Engineer: The target is a bacterial YCII-related domain-containing protein: MSICIDFFYFMKNDPDKIREVVPAHIAYWKNNNFEKYIGGPFADRSGGLISFEAMGLADATAIIEKDPFIVHGLIAEKWIKEWMPEK

Here is the starting antibody Fv, numbered sequentially along each of its heavy (HC) and light (LC) chains: VH: EVQLVQSGAEVKKPGASVKVSCKASGYTFTLHIIHWVRQAPGQGLEWIGGILPYIGTAKYRQKFQGRVTMTADTSTSTVYMELSSLRSEDTAVYYCAREDYIWEGDDLFLTIAVWGQGTLVTVSS VL: DVQVTQSPSSLSASVGDRVTITCRSSQSVKNSFGYNVLSWYLHKPGKAPQLLIYEASRRFSGVPDRFSGSGSGTDFTLTISSLQPEDFATYYCMQIEYPPITFGQGTKVEIK

Computed backbone of the complex, before any changes:
């Protein structure tokens, strides 16, 4: 019943606040044991991609909205999509 | 200056509970995990668990699961660790410690650098 | 769990000696960026642990340059190039890449 979710985002231009909040962002995703989690920043650090499994889009959205980047208003644009990866 | 200040020593009987506090200052309290580490007499350092005060989410070492609870009070910048069903082997110095991220240019390095002074918990009949 | 094993468990040394302590993890502690998430601590009775080295080889601010770390992946070394009186203590390595956080069992450095 779980689905694969991609959370793709770009950061606002607020580098000092971003650096302050990055530890909490990393801790949130690292320490909550989300199923099949993989994530990280883009090479230019303009944003990032986080992929994980959730019990539906509503469940995934609730998880993503607790991201410290979201709560501190640091994301300029984001997309949350169910994706169907081919093996 | 980043500081962690812990509550004072406790003496408890077997079967009781203890709640140790750790008051943080000098940084944005909600943005760093606080870990709890203990050292029993003659033993090494042992991780108990950690809490992200931002959401109050805690993770515990398996051996403490069911006996430990970690909470955070953002209004006082204080983390608490409560250990229940105390046994003599729980006699230890309990430390809180902040997960640290050290920036060097664009590189970010994870460690633990800031520790509380320790709280001795003695469990004796 | 990632096991972290130190060697030796204790050693005796004199002021001025070169001291080497090793730490081996049961699996690589290198993160996805290639950084070794391993730290070294000094611990004296009645005091909190003091960070010496992070990222296997990076000296923490204020730590004397007689302390150095090396290694990668699973095998790590702390070296004290010329032991001072204040260096008699117990030393721990710690990995934090994979929960639960694990420490080595400690190496007690005693005066000969």

Analyst: All structures and binding changes here are computed predictions, not measurements.

Engineer: Does HC D106E make this Fv a better binder?

Analyst: No, it's predicted to be no different. HC Asp106, in CDR-H3, hydrogen-bonds through its backbone to target Arg45, which the longer glutamate only brushes. HC Leu31, His32 and Tyr101 also lose contacts, with no evident cost. The starting design remains the current lead.

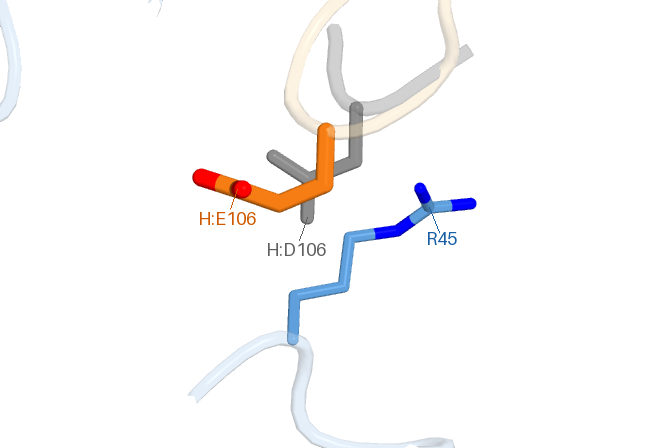
HC D106E beside target Arg45, with the old side chain gray, the new one orange and the target blue. Only one of the repeated predictions is pictured each time, with dashes for its possible hydrogen bonds; a bond that most other predictions lack is treated as absent in the text.

Engineer: Does HC I33D impair binding?

Analyst: Yes, predicted binding is impaired. HC Ile33, in CDR-H1, rests against Ala27 on a target helix, and the aspartate variant has no reliable pose. A charge probably suits that small nonpolar surface poorly, so isoleucine stays.

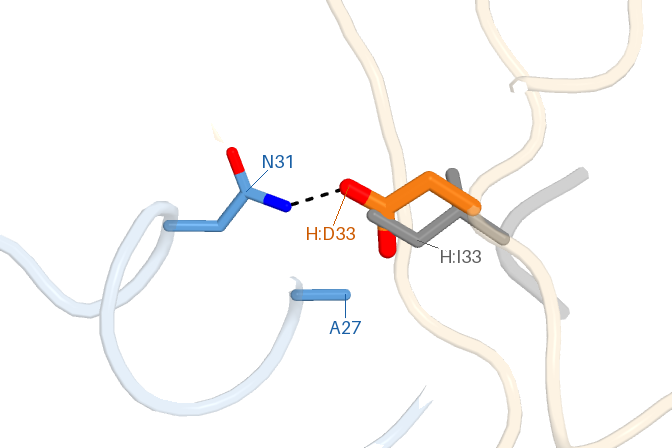
HC I33D with target Ala27 and Asn31.

Engineer: Quick check on HC W103S with LC F33V: gain, loss, or wash?

Analyst: A large predicted loss. In the current lead, HC Trp103 covers target Arg19 and Val22, while LC Phe33 meets target Pro41. The variant can't be placed with confidence. Shrinking two aromatic side chains plausibly removes too much packing, but neither mutation can be blamed alone.

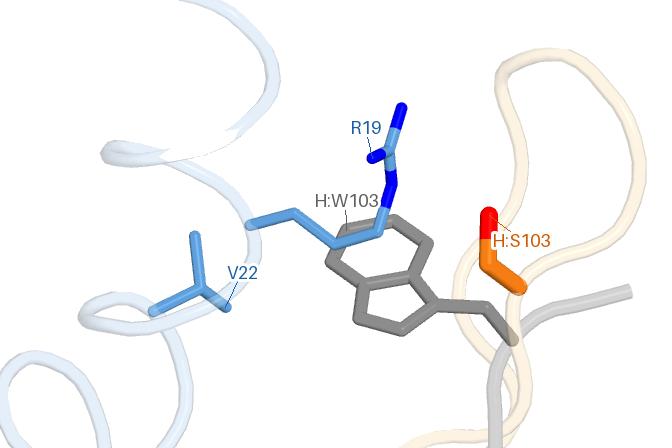
HC W103S with target Arg19 and Val22.

Engineer: Is the variant with HC Y54E and W103N predicted to bind more strongly?

Analyst: No, it appears comparable. HC Tyr54 hydrogen-bonds to the backbone of target Lys66 and lies against Pro68, Val71 and His72; glutamate trades all that for a hydrogen bond to His72. HC Asn103 loses target Val22 but both touches and hydrogen-bonds to Arg19. The new polar contacts may offset the lost packing. Neither mutation is kept.

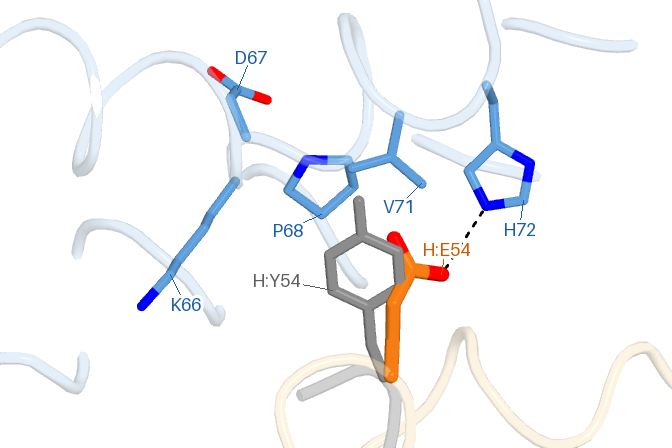
HC Y54E with target Lys66, Asp67, Pro68, Val71 and His72.

Engineer: Would HC K59T compromise the hold on the target?

Analyst: Unlikely; the predicted hold stays the same. HC Lys59 lies along target Asn31, hydrogen-bonding to its backbone and to Asn33. The shorter threonine hardly reaches Asn31, so those bonds seem to contribute little. The current lead stands.

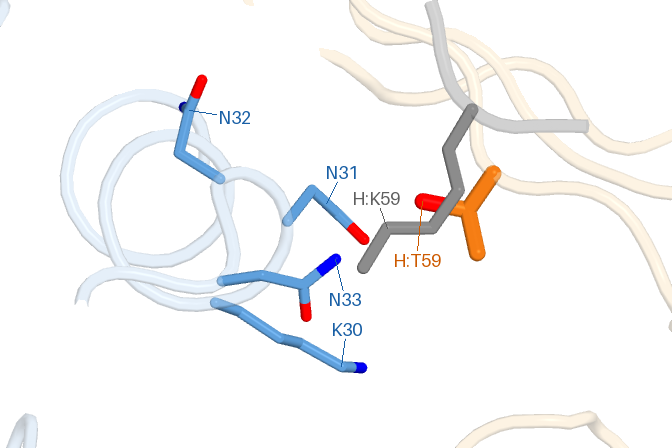
HC K59T with target Lys30, Asn31, Asn32 and Asn33.

Engineer: Do HC Y54F and Y101M make a better binder?

Analyst: No, a worse one is predicted. Phenylalanine lacks the hydroxyl that probably bonds HC Tyr54 to the target's Lys66 backbone, and methionine replaces a ring seated against target Pro23 and Ile26. Either could matter, and there is no dependable pose to show what happens.

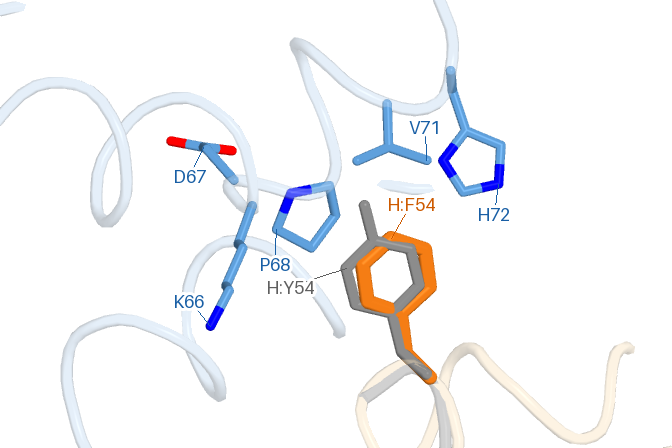
HC Y54F with target Lys66, Asp67, Pro68, Val71 and His72.

Engineer: Does HC L108P impair binding?

Analyst: No, it improves predicted binding and becomes the current lead. HC Leu108 only grazes target Val22 and Ile26, and proline only grazes Arg45. Nearby, though, salt bridges form from HC Asp106 to target Arg19 and from HC Asp107 to target Arg45, while HC Lys59 loses its bond to the target's Asn31 backbone. Proline restricts the backbone, so it may shape CDR-H3 to present its acids to the arginines.

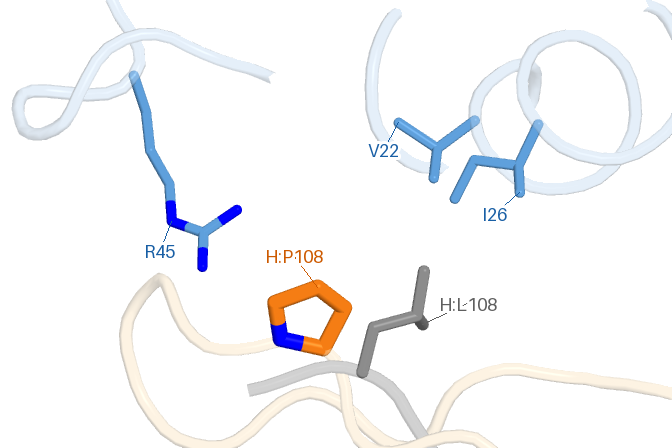
HC L108P with target Val22, Ile26 and Arg45.

Engineer: And HC I55N: gain, loss, or wash?

Analyst: A large predicted gain, and it joins the current lead. HC Ile55, in CDR-H2, presses against target Tyr28, whereas asparagine just skims Tyr28 and Asn32. HC Tyr54 picks up target Tyr28 and gives up Val71. A polar residue may suit this spot and let the neighboring ring settle, though the contacts don't explain the size of the gain.

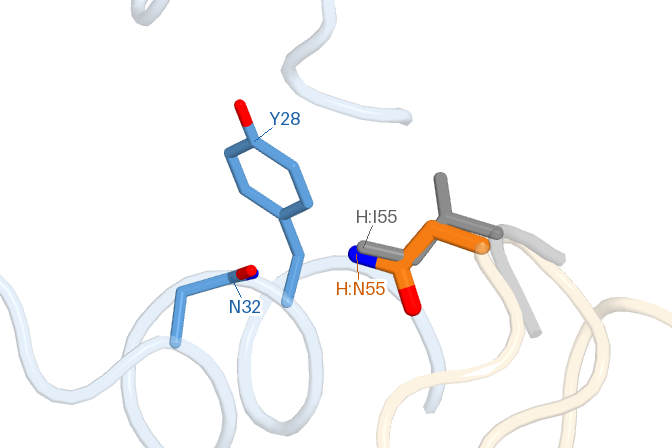
HC I55N with target Tyr28 and Asn32.

Engineer: Is the HC H32Y variant predicted to bind more strongly?

Analyst: No, it's predicted to bind more weakly. Both rings sit against target Pro23, and LC Phe33 even adds contacts with target Ala43 and Arg45. The contacts don't account for the loss. Histidine stays.

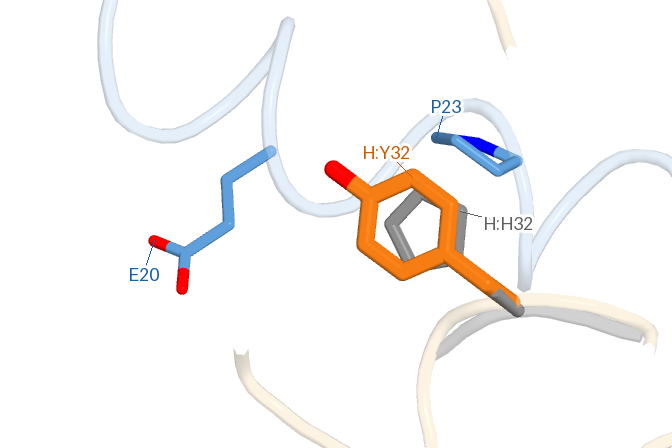
HC H32Y with target Glu20 and Pro23.

Engineer: Would HC L31H compromise the hold?

Analyst: Unlikely; the modelled hold is about the same. HC Leu31 touches target Glu20, Val21 and Ala24. Histidine loses Val21 but keeps the others, including a backbone-to-backbone hydrogen bond with Ala24, which may explain the tolerance. The current lead keeps leucine.

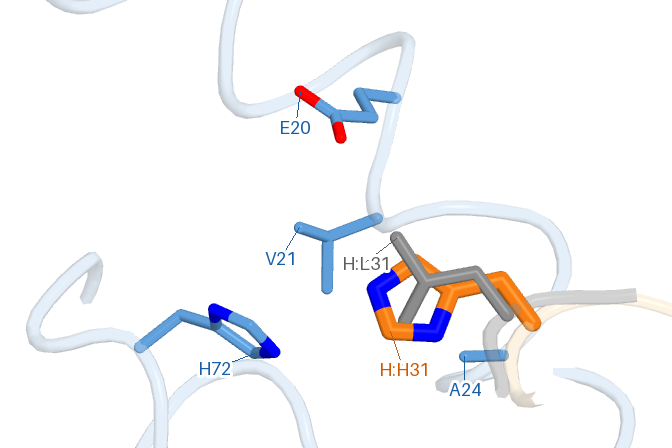
HC L31H with target Glu20, Val21, Ala24 and His72.

Engineer: Do HC N55D and T57V make a better binder?

Analyst: Yes, they're predicted to, and both enter the current lead. The old residues make only glancing contacts. Now HC Asp55 hydrogen-bonds to target Asn32, and HC Val57 rests on target Asn31. HC Tyr54 also gains packing against target Lys66, and HC Lys59 moves its hydrogen bond from the backbone of target Lys30 to that of Asn31. CDR-H2 seems to fit more closely, with the credit going to the pair.

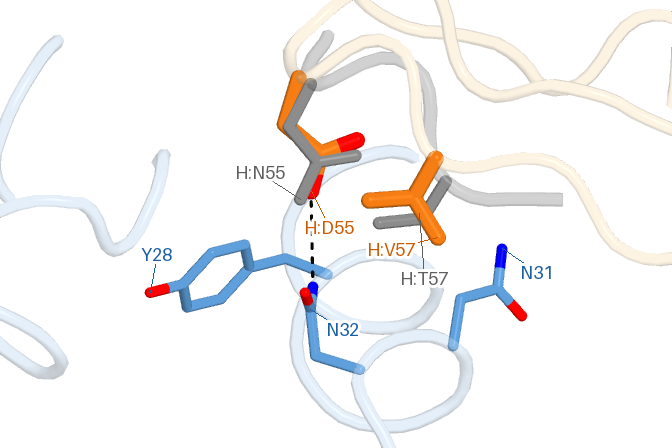
HC N55D and T57V with target Tyr28, Asn31 and Asn32.

Engineer: Does HC W103F impair binding?

Analyst: No; predicted binding is left intact. Phenylalanine covers target Arg19 and Val22 as tryptophan does, so the smaller ring seems sufficient, although HC Tyr54 loses its packing against target Lys66. The current lead is unchanged.

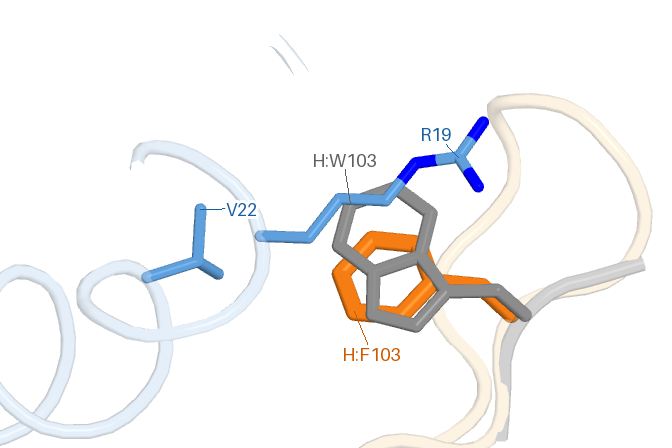
HC W103F with target Arg19 and Val22.

Engineer: Quick check on HC D55P: gain, loss, or wash?

Analyst: A large predicted loss. Proline gives up the hydrogen bond to target Asn32 and leans on Tyr28 and Lys66. HC Leu52 and Val57 gain contacts, but HC Tyr54 loses its bond to the target's Lys66 backbone and its packing against Lys66 and Pro68. As with isoleucine, a nonpolar residue against target Tyr28 may displace HC Tyr54, and proline may also distort the loop.

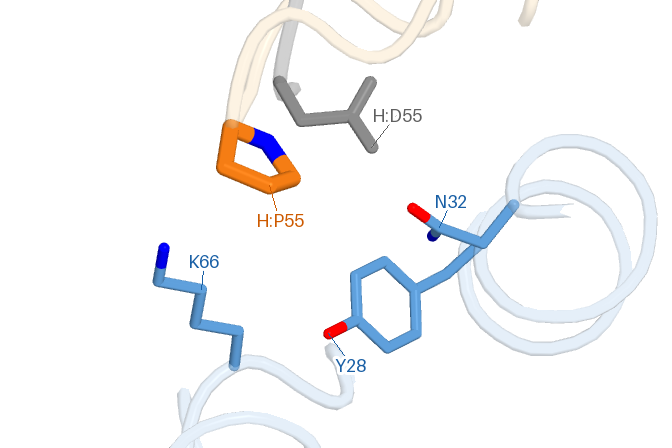
HC D55P with target Tyr28, Asn32 and Lys66.

Engineer: Is the variant with HC L31H and V57T predicted to bind more strongly?

Analyst: No, it appears comparable and isn't kept. HC His31 again loses target Val21, and HC Thr57 swaps packing against target Asn31 for a backbone hydrogen bond to it. HC Glu99 gains a salt bridge with target Lys30. This hints that HC Asp55 matters more than Val57 in their joint gain, though the accompanying histidine leaves that uncertain.

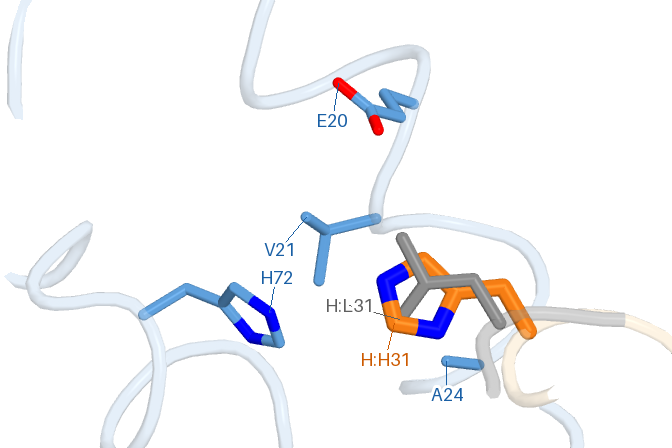
HC L31H with target Glu20, Val21, Ala24 and His72.

Engineer: Would HC K59Q with LC F33M compromise the hold?

Analyst: Unlikely; it's expected to stay the same. HC Gln59 keeps the packing and hydrogen bond at target Asn31 but loses Asn33. LC Met33 leaves target Pro41 and only brushes Arg45. New packing of HC Leu52 on target Tyr28 and HC Val57 on target Asn32 may compensate. Neither mutation carries forward.

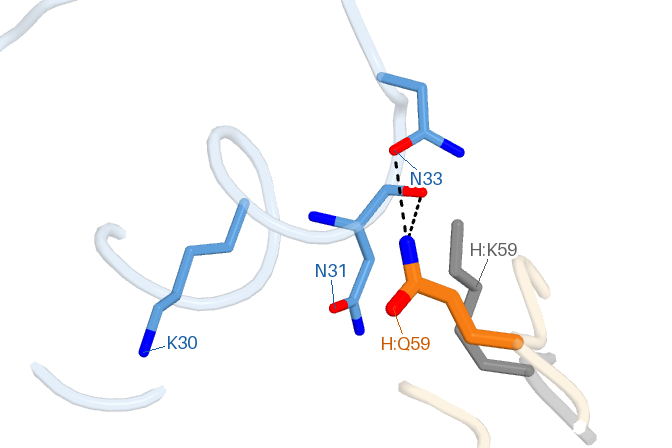
HC K59Q with target Lys30, Asn31 and Asn33.

Engineer: Do HC W103D and D106W make a better binder?

Analyst: No, a far worse one is predicted. HC Asp103 makes no lasting contact where tryptophan covers target Arg19 and Val22. HC Trp106 lies against target Arg45 but forfeits the salt bridge to Arg19, and HC Gly105 loses its backbone hydrogen bond to that same arginine. Together the mutations strip target Arg19 of these partners, a likely cause.

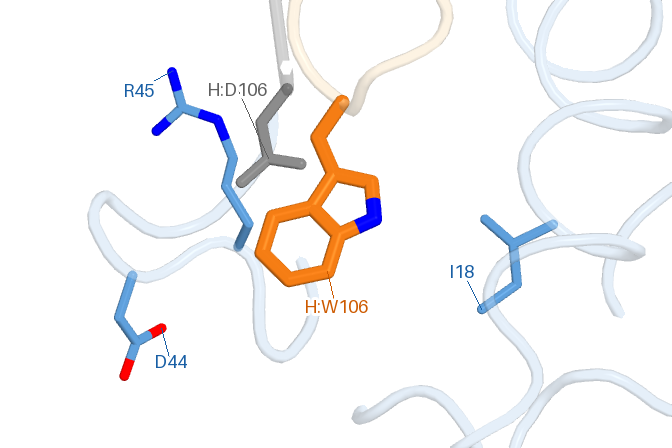
HC D106W with target Ile18, Asp44 and Arg45, the old binder laid onto the new pose.

Engineer: Does HC L31F impair binding?

Analyst: No; predicted binding is left intact. Phenylalanine keeps leucine's contacts and also reaches target His72, while HC Pro108 and LC Phe33 gain packing against target Arg45. HC Tyr54 loses its packing against target Lys66. The added contacts bring no clear benefit, so leucine stays.

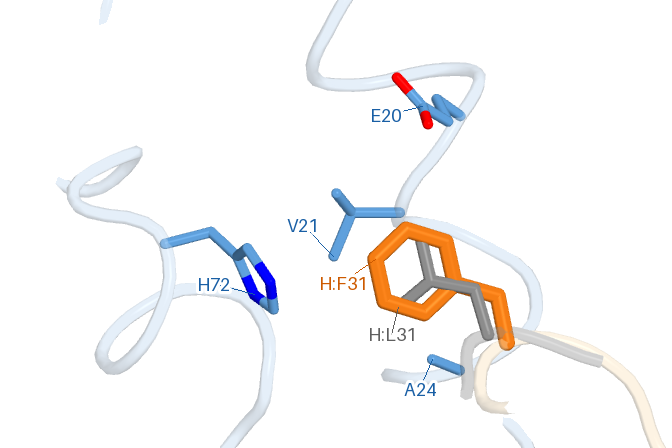
HC L31F with target Glu20, Val21, Ala24 and His72.

Engineer: Which design is best overall?

Analyst: The one carrying HC I55D, T57V and L108P. It is predicted to bind far better than the start, with a confidently modelled interface: VH: EVQLVQSGAEVKKPGASVKVSCKASGYTFTLHIIHWVRQAPGQGLEWIGGILPYDGVAKYRQKFQGRVTMTADTSTSTVYMELSSLRSEDTAVYYCAREDYIWEGDDPFLTIAVWGQGTLVTVSS VL: DVQVTQSPSSLSASVGDRVTITCRSSQSVKNSFGYNVLSWYLHKPGKAPQLLIYEASRRFSGVPDRFSGSGSGTDFTLTISSLQPEDFATYYCMQIEYPPITFGQGTKVEIK

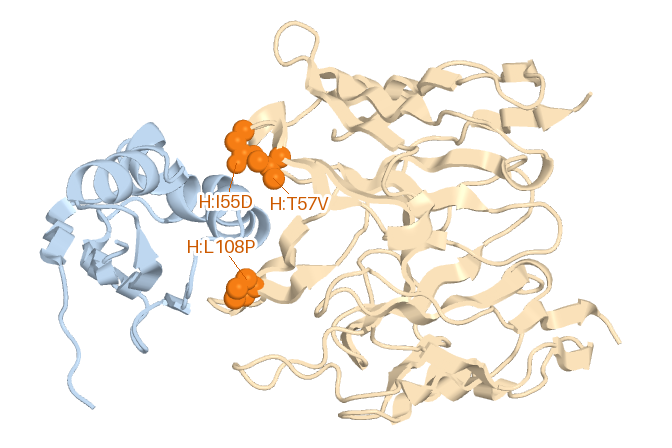
The final complex, with the target pale blue, the binder pale orange and the side chains that differ from the start as orange spheres.

Engineer: What does this target want from a binder?

Analyst: In CDR-H2, the predictions favor a small polar residue, asparagine or aspartate, at HC 55 near target Asn32, with HC Tyr54 free to reach target Tyr28 and Lys66. In CDR-H3, they favor HC Pro108, with HC Asp106 and Asp107 paired to target Arg19 and Arg45. HC 103 seems to need a side chain that engages target Arg19: tryptophan, phenylalanine or, in one paired variant, asparagine.

Along the target helix, they favor keeping HC His32 on target Pro23, nonpolar HC Ile33 on target Ala27, and possibly the ring of HC Tyr101. HC 31, 57 and 59 tolerate the alternatives tried.

They argue against isoleucine or proline at HC 55, aspartate at HC 33 and tyrosine at HC 32. They also disfavor HC Y54F with Y101M, shrinking HC 103 and LC 33 together, and leaving target Arg19 without its partners.